Antibody Fv variants against a colicin D immunity protein domain

The target is a colicin D immunity protein domain-containing protein from Pseudomonadota.

Target sequence: MSSIEWLEPYILLVTQFVVGEVTAGQFEASYMDMFKNESREIPDDIYDVLNDLFSDVDAYCGDPDLRGDEDLDELTLLSRAKEALRKLT

Starting Fv, numbered sequentially along each of VH and VL: VH: EVQLVQSGAEVKKPGESLKISCKGSGYTFIFAAIGWVRQMPGKGLEWMGLIIIISSDIEYSPSFQGQVTISADKSITTAYLQWSSLKASDTAMYYCARGGGLVNFELDSWGQGTLVTVSS VL: DIVMTQTPLSSPVTLGQPASISCRSSQSLTEVNRYTFLSWLQQRPGQPPRLLIYEVSNRASGVPDRFSGSGAGTDFTLKISRVEAEDVGVYYCMQSLQRPSTFGGGTKVEIK

A model of the two together, with the target as the first chain:
Amino acid sequence: MSSIEWLEPYILLVTQFVVGEVTAGQFEASYMDMFKNESREIPDDIYDVLNDLFSDVDAYCGDPDLRGDEDLDELTLLSRAKEALRKLT
Amino acid sequence: EVQLVQSGAEVKKPGESLKISCKGSGYTFIFAAIGWVRQMPGKGLEWMGLIIIISSDIEYSPSFQGQVTISADKSITTAYLQWSSLKASDTAMYYCARGGGLVNFELDSWGQGTLVTVSS
Amino acid sequence: DIVMTQTPLSSPVTLGQPASISCRSSQSLTEVNRYTFLSWLQQRPGQPPRLLIYEVSNRASGVPDRFSGSGAGTDFTLKISRVEAEDVGVYYCMQSLQRPSTFGGGTKVEIK
Repeated sequence: MSSIEWLEPYILLVTQFVVGEVTAGQFEASYMDMFKNESREIPDDIYDVLNDLFSDVDAYCGDPDLRGDEDLDELTLLSRAKEALRKLT
Repeated sequence: EVQLVQSGAEVKKPGESLKISCKGSGYTFIFAAIGWVRQMPGKGLEWMGLIIIISSDIEYSPSFQGQVTISADKSITTAYLQWSSLKASDTAMYYCARGGGLVNFELDSWGQGTLVTVSS
Repeated sequence: DIVMTQTPLSSPVTLGQPASISCRSSQSLTEVNRYTFLSWLQQRPGQPPRLLIYEVSNRASGVPDRFSGSGAGTDFTLKISRVEAEDVGVYYCMQSLQRPSTFGGGTKVEIK
């Protein structure tokens, strides 16, 4: 019924990362936990945005010495989070 | 239809307090930001600051930091701009605007403006 | 703060002729995801501003196709292909890449 109520925790978490209230590591841990435990029926267009962001979070590597060619650095993750917010709001 | 309706014109004296409002409708209030813009008589637009409604994060332009307070009340979908002590130099038109994307902050809807006149 | 410089300050135009407005930013407005945080606002006399163009070249709802935006990096242009009487007003560029957001100084378009 109301997509606002189930979507609000995602919007809040992503916003907190974008404005610097949580670190990239805190964001990664919280987002992965939230999305992995998501069991509600989500409209396809919204699910695609959340799933694309999950893929970005999963590819994030904060250690430049361990980061491979397919991994994201913090600035790229931040940019992807901003893109997700633009699409969701 | 997205609408931002601002409170009416104000005539005040220096030293008085003032709180003006911007009521949003036609959209999900917590999924957007509200920015405040000053336009002094005959001048251009000046960015004052914004509030990100969902997180209550508030950011002020440096020249307005400590000069005004931005706030919101989610329950009545209203944002506020307030002064504790007005100065004559605060005489201006004040606009609120909605940032449709929380991060790209494209000001896609504007209030009608609130004219504030501060004179002794 | 990112400084936005507009030229010209005033653009008197004959009805039906084109107008071109330039905006230059003190640093690139493009992020790593290639979103460019440049908007154009129109303020008609006695009215609040309205969004005209977002992300360099996208017209906002209800904006006629005689308005077009272009540019990249630090240099941006708003064009009106054929100026009409209703296009009189002040045009502002705005960046929203870096907080605080900042406006250009404005360009007044008027009929000569």

The structures described here are computed models, so every effect on binding is a prediction rather than a measurement.

The first candidate combines VH D57R with VL Y35I and outperforms the starting design in silico by a wide margin. VH D57, in CDR-H2, rests on target V19 but holds its negative charge near target E21. Arginine keeps the V19 contact and forms a salt bridge with E21. In CDR-L1, VL Y35 lies against target R86, which isoleucine only grazes. Turning repulsion into attraction is the likely source of the gain, although neither swap is tested alone. Both carry forward in the running best.

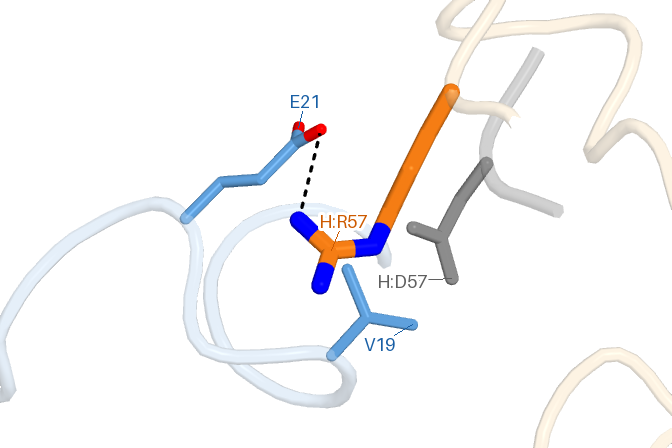
VH D57R beside target V19 and E21, with the old side chain in gray, the new one in orange and target residues in blue. In every panel, a dashed line is a polar contact in that particular model; the description keeps to bonds found in a majority of the models.

With VH I30F and VH V103K, predicted binding is sharply reduced. In the running best, VH I30 of CDR-H1 contacts target I4 and E8, while VH V103 of CDR-H3 lies against target K82 and R86. The candidate cannot be placed reliably on the target, so its contacts are unknown. Lysine may be repelled by those basic neighbors, and phenylalanine may be too bulky for its site.

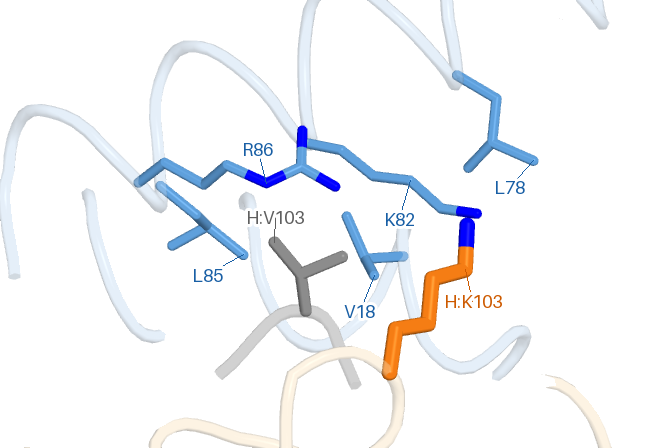
VH V103K, overlaid on the earlier design's pose, with target V18, L78, K82, L85 and R86.

Pairing VH F31M with VH I54N is predicted to be strongly deleterious. The ring of VH F31, in CDR-H1, covers target I4, L7, I11 and T89, and VH I54, in CDR-H2, meets target E8, I11, L12 and T15. No dependable bound model emerges after the swaps. Losing a ring and introducing a polar amide could each weaken packing on this largely nonpolar helical face.

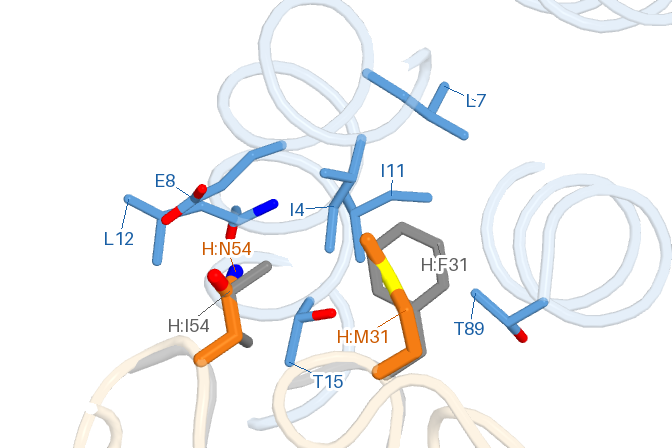
VH F31M and VH I54N, overlaid on the earlier design's pose, with target I4, L7, E8, I11, L12, T15 and T89.

A candidate carrying VH I54L and VL F37W underperforms the running best in silico. Leucine retains target E8, I11 and L12 but loses T15, and VH I30 slips off target I4. At VL 37, in CDR-L1, either ring only brushes target R86. New hydrogen bonds from the VH G101 backbone to target T89 and from VH N104 to target K82 do not compensate. The shape of isoleucine may matter here, though a cost from tryptophan cannot be excluded.

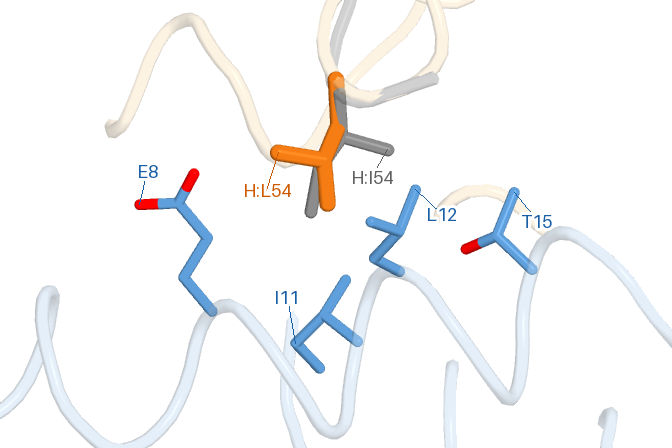
VH I54L with target E8, I11, L12 and T15.

When VH F31M is combined with VH R57S, predicted binding is reduced. Methionine reaches target I4 and I11 but misses L7 and T89, which the broader phenylalanine ring also covers. Serine hydrogen-bonds to target E21, giving up arginine's salt bridge and its contact with target V19. Either loss could account for the decline.

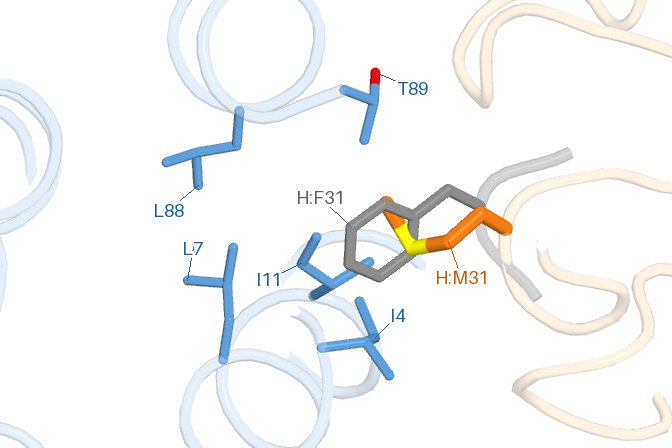
VH F31M with target I4, L7, I11, L88 and T89.

The triple swap VH I52M, VH I54P and VL N33P underperforms severely in silico. Beforehand, VH I52 in CDR-H2 touches target V19, VH I54 sits on the helix around target I11 and L12, and VL N33 in CDR-L1 only skims target S79 and R86. The new complex is too uncertain to interpret. Proline restricts the backbone and removes its amide hydrogen, so it could distort either loop.

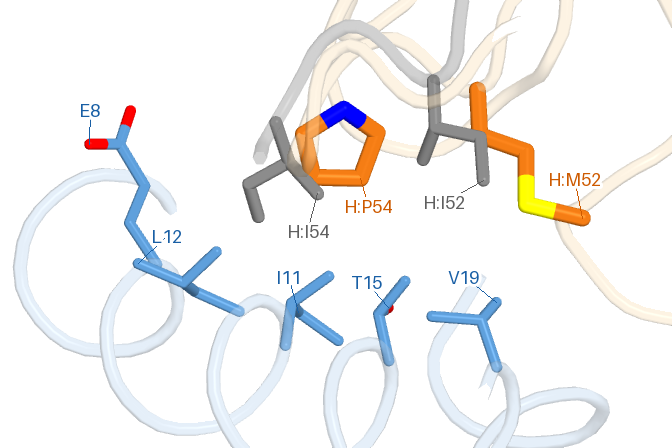
VH I54P and VH I52M with target E8, I11, L12, T15 and V19.

On its own, VH I54S greatly reduces predicted binding. Isoleucine spans target E8, I11, L12 and T15, whereas the serine variant has no trustworthy bound arrangement. This single swap shows that VH 54 matters in its own right, probably because a small polar side chain cannot cover the nonpolar surface of the helix.

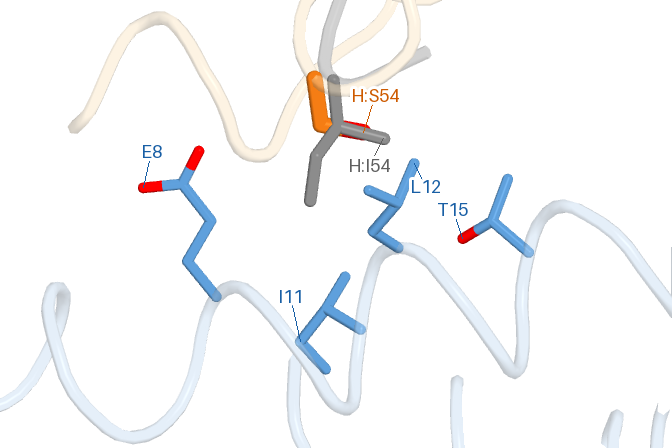
VH I54S, overlaid on the earlier design's pose, with target E8, I11, L12 and T15.

Together, VH I54V and VL E31Q are predicted to be highly deleterious. Valine shortens the side chain that lies along the target helix from E8 to T15, and glutamine removes the charge with which VL E31, in CDR-L1, forms a salt bridge to target K82. Although both swaps look conservative, the model yields no reliable placement, and their effects cannot be separated.

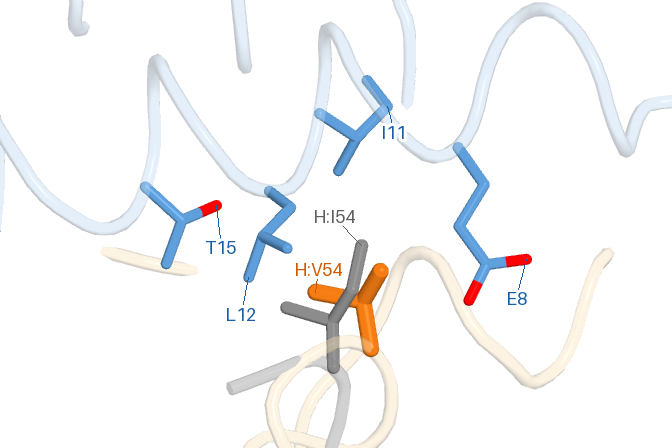
VH I54V with target E8, I11, L12 and T15.

With VH S55L alone, predicted binding is improved. Serine at this CDR-H2 position hardly reaches target L12 and E21, while leucine settles against target T15 and Q16. The larger nonpolar side chain probably buries more of the helix, enough to outweigh the contacts lost between VH F31 and target I4, VH I52 and target V19, and VH I54 and target E8. This candidate becomes the running best.

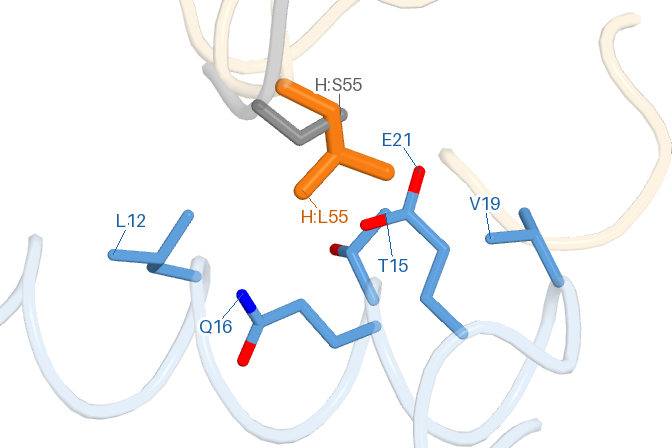
VH S55L with target L12, T15, Q16, V19 and E21.

The CDR-L1 swaps VL E31D, I35Y and F37Q are jointly predicted to be beneficial. The shorter aspartate gives up the salt bridge to target K82 and has no stable partner. Tyrosine, the starting residue at VL 35, lies against target R86 as isoleucine does in the running best, and adds a hydrogen bond to target E83. Glutamine grazes R86, where phenylalanine has no lasting contact.

Elsewhere, VL N33 gains a hydrogen bond to the backbone of target S79, VH F31 regains target I4, and VH L55 picks up target V19 as VH F105 leaves it. The added hydrogen bonds plausibly help, but no single swap can be credited. All three pass into the running best.

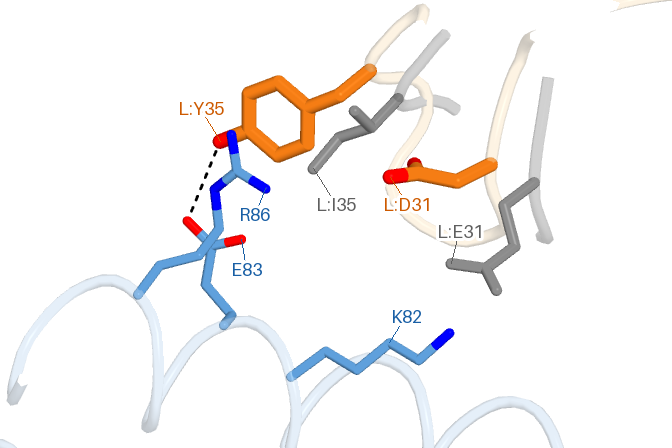
VL I35Y and VL E31D with target K82, E83 and R86.

The combination of VH L55G, VH L102D and VL V32A markedly underperforms in silico. Glycine gives up leucine's contacts with target T15, Q16 and V19 and scarcely meets L12. VH L102, in CDR-H3, rests on target T15, L85 and T89 and makes a backbone hydrogen bond to T89, whereas aspartate merely brushes target R86. In CDR-L1, alanine loses valine's contact with target S79, and the bond from VL Y35 to target E83 also disappears. The combined loss of nonpolar packing is the likely cause.

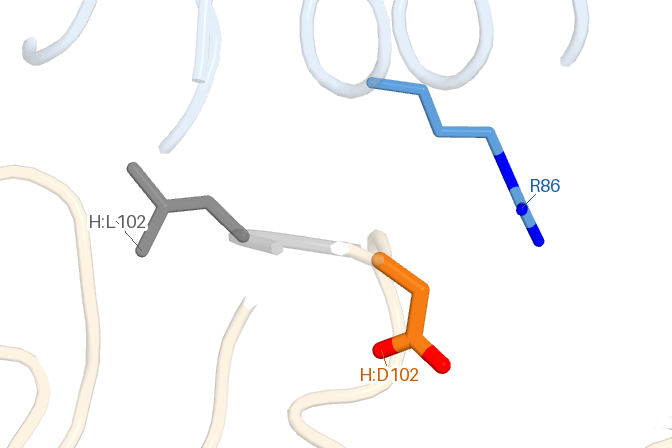
VH L102D with target R86, the earlier binder overlaid on the new pose.

The single swap VL N33Y is predicted to be deleterious. Asparagine hydrogen-bonds to both the side chain and the backbone of target S79. Tyrosine spreads over target L75, L78, S79 and K82 but makes neither bond, while VL Y35 loses its bond to target E83 and VH F31 leaves target I4. Broader contact apparently does not replace well-placed hydrogen bonds.

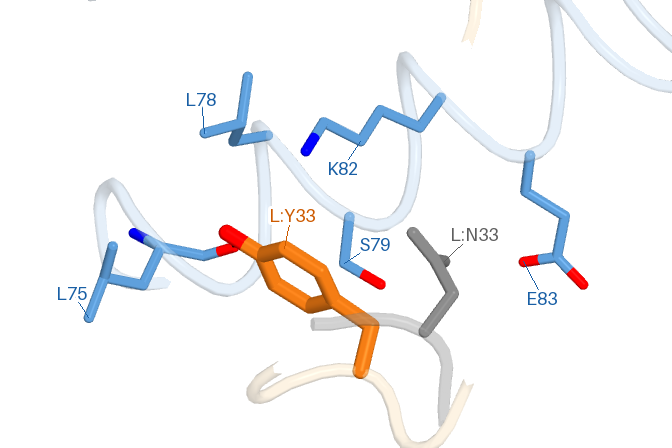
VL N33Y with target L75, L78, S79, K82 and E83.

Introducing VH I30E with VH F31L leaves predicted binding much reduced. VH I30 touches target I4 and E8, but glutamate finds no stable contact, perhaps because E8 repels it. Leucine holds target I4 and I11 without the ring's reach to L7 and T89. VH I54 also loses target T15, and VH L55 trades target V19 for L12. A new salt bridge from VL D31 to target R86 does not offset these changes.

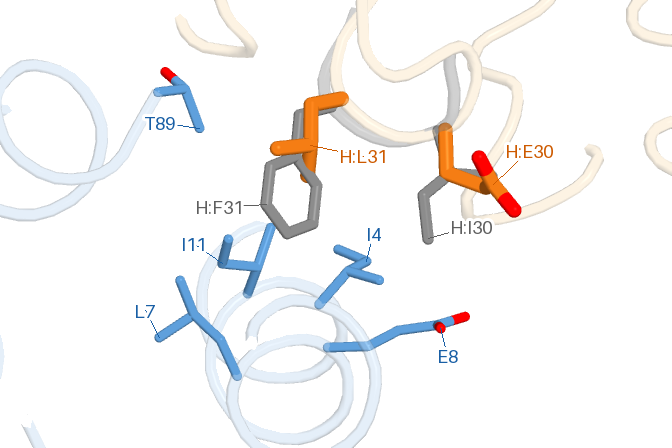
VH F31L and VH I30E with target I4, L7, E8, I11 and T89.

The candidate with VH F31I and VH I52L underperforms in silico. Isoleucine at VH 31 keeps target I4, I11 and T89 but loses L7, while VH 52 remains at the fringe of target V19. VH I30, I54 and L55 lose target I4, T15 and V19, respectively. These losses seem to outweigh a new contact between VH L55 and target L12 and new polar links from VH N104 and VL D31 to target R86. Like methionine and leucine, isoleucine covers less of the helix than phenylalanine does.

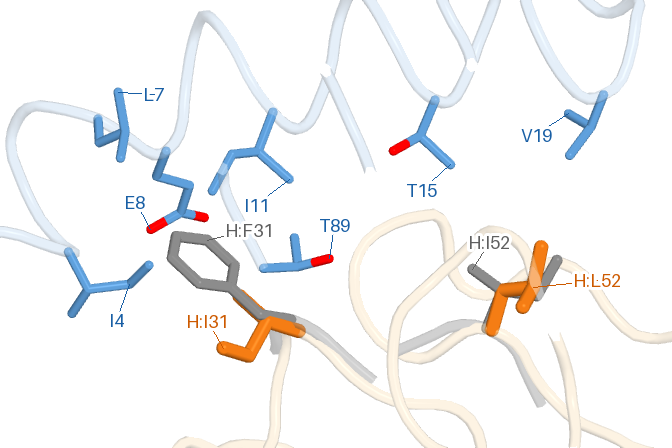
VH F31I and VH I52L with target I4, L7, E8, I11, T15, V19 and T89.

By itself, VL D31L is predicted to be strongly deleterious. Neither side chain holds a steady contact with the target, so direct contacts do not explain the result. VL V32 loses target S79, VL N33 loses its bond to the S79 backbone, and VH F31 loses target I4, which may reflect an indirect shift in how CDR-L1 sits.

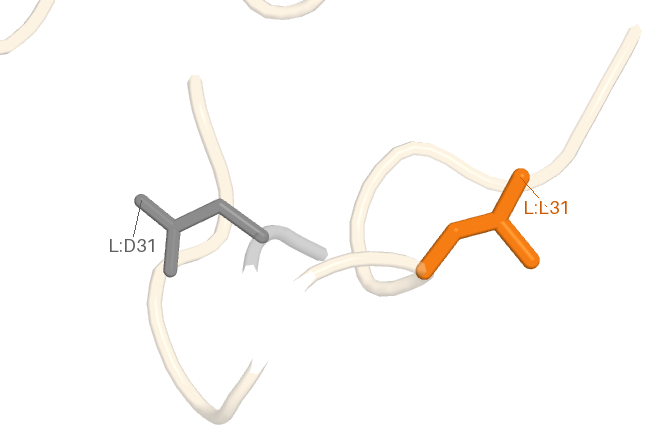
VL D31L, the earlier binder overlaid on the new pose, with no target residue near enough to draw.

For VH I30L plus VL N33F, predicted binding is reduced. Leucine keeps target E8 but loses I4. Phenylalanine still touches target S79, yet its ring cannot supply asparagine's hydrogen bonds. VH V103 also parts from target L85, and VL V32 from S79. The result agrees with that of VL N33Y, although the VH swap may contribute.

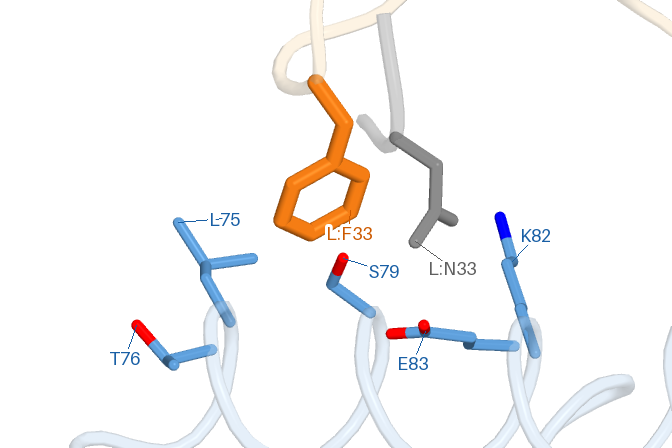
VL N33F with target L75, T76, S79, K82 and E83.

VH L102E, as a lone swap, underperforms the running best in silico. Glutamate forms salt bridges with target K82 and R86, replacing leucine's contacts with target T15, L85 and T89 and the backbone hydrogen bond to T89. Neighboring VH V103 loses target K82 and L85, and VL V32 loses target S79. At this position, nonpolar packing appears to be worth more than charge pairing.

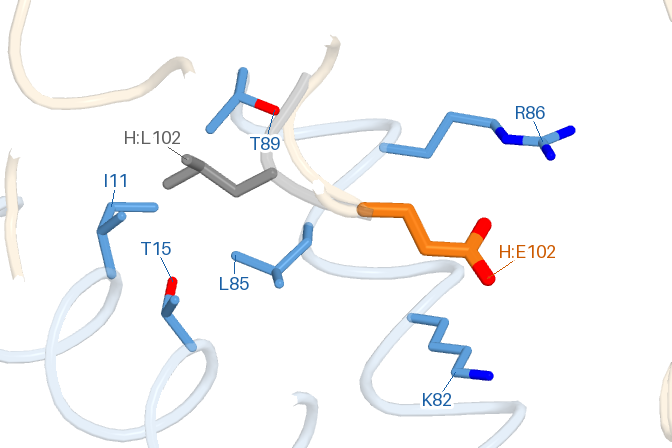
VH L102E with target I11, T15, K82, L85, R86 and T89.

The best design overall carries VH S55L, VH D57R, VL E31D and VL F37Q, with VL 35 back at its starting tyrosine. It far outperforms the starting design in silico, and its interface is modeled with confidence.

Final sequence: VH: EVQLVQSGAEVKKPGESLKISCKGSGYTFIFAAIGWVRQMPGKGLEWMGLIIIILSRIEYSPSFQGQVTISADKSITTAYLQWSSLKASDTAMYYCARGGGLVNFELDSWGQGTLVTVSS VL: DIVMTQTPLSSPVTLGQPASISCRSSQSLTDVNRYTQLSWLQQRPGQPPRLLIYEVSNRASGVPDRFSGSGAGTDFTLKISRVEAEDVGVYYCMQSLQRPSTFGGGTKVEIK

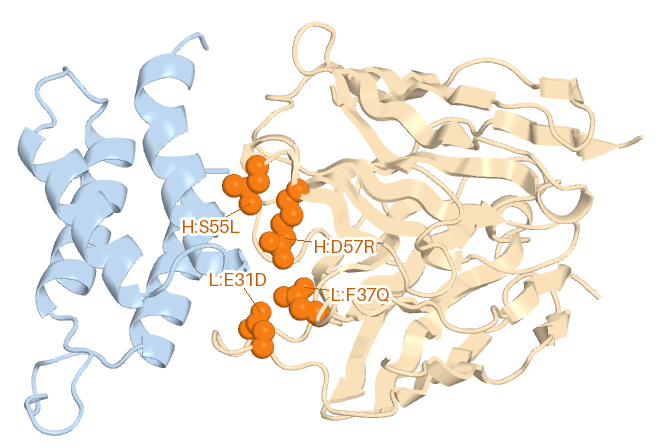
The whole final complex, with the target in pale blue, the binder in pale orange and side chains that differ from the start as orange spheres.

The predictions favor a binder that covers the target's helical face from I4 to V19 with closely fitting nonpolar side chains: isoleucine at VH 30, phenylalanine at VH 31, isoleucine at VH 54 and leucine at VH 55. Single swaps support the choices at VH 54 and 55, whereas those at VH 30 and 31 rest on combined swaps. In CDR-H3, VH L102 and V103 extend the packing to target K82, L85 and T89. Around this core, the models favor matched polar groups: arginine at VH 57 facing target E21, asparagine at VL 33 bonding to target S79, and tyrosine at VL 35 reaching target E83 and R86, with VL E55 also pairing with R86.

The predictions argue against a small or polar residue at VH 54, an acid at VH 102 even when it gains salt bridges, an aromatic ring at VL 33, and leucine in place of aspartate at VL 31. Less directly, they also disfavor losing the ring at VH 31, putting proline in the contact loops, and placing like charges beside target E8, E21, K82 or R86.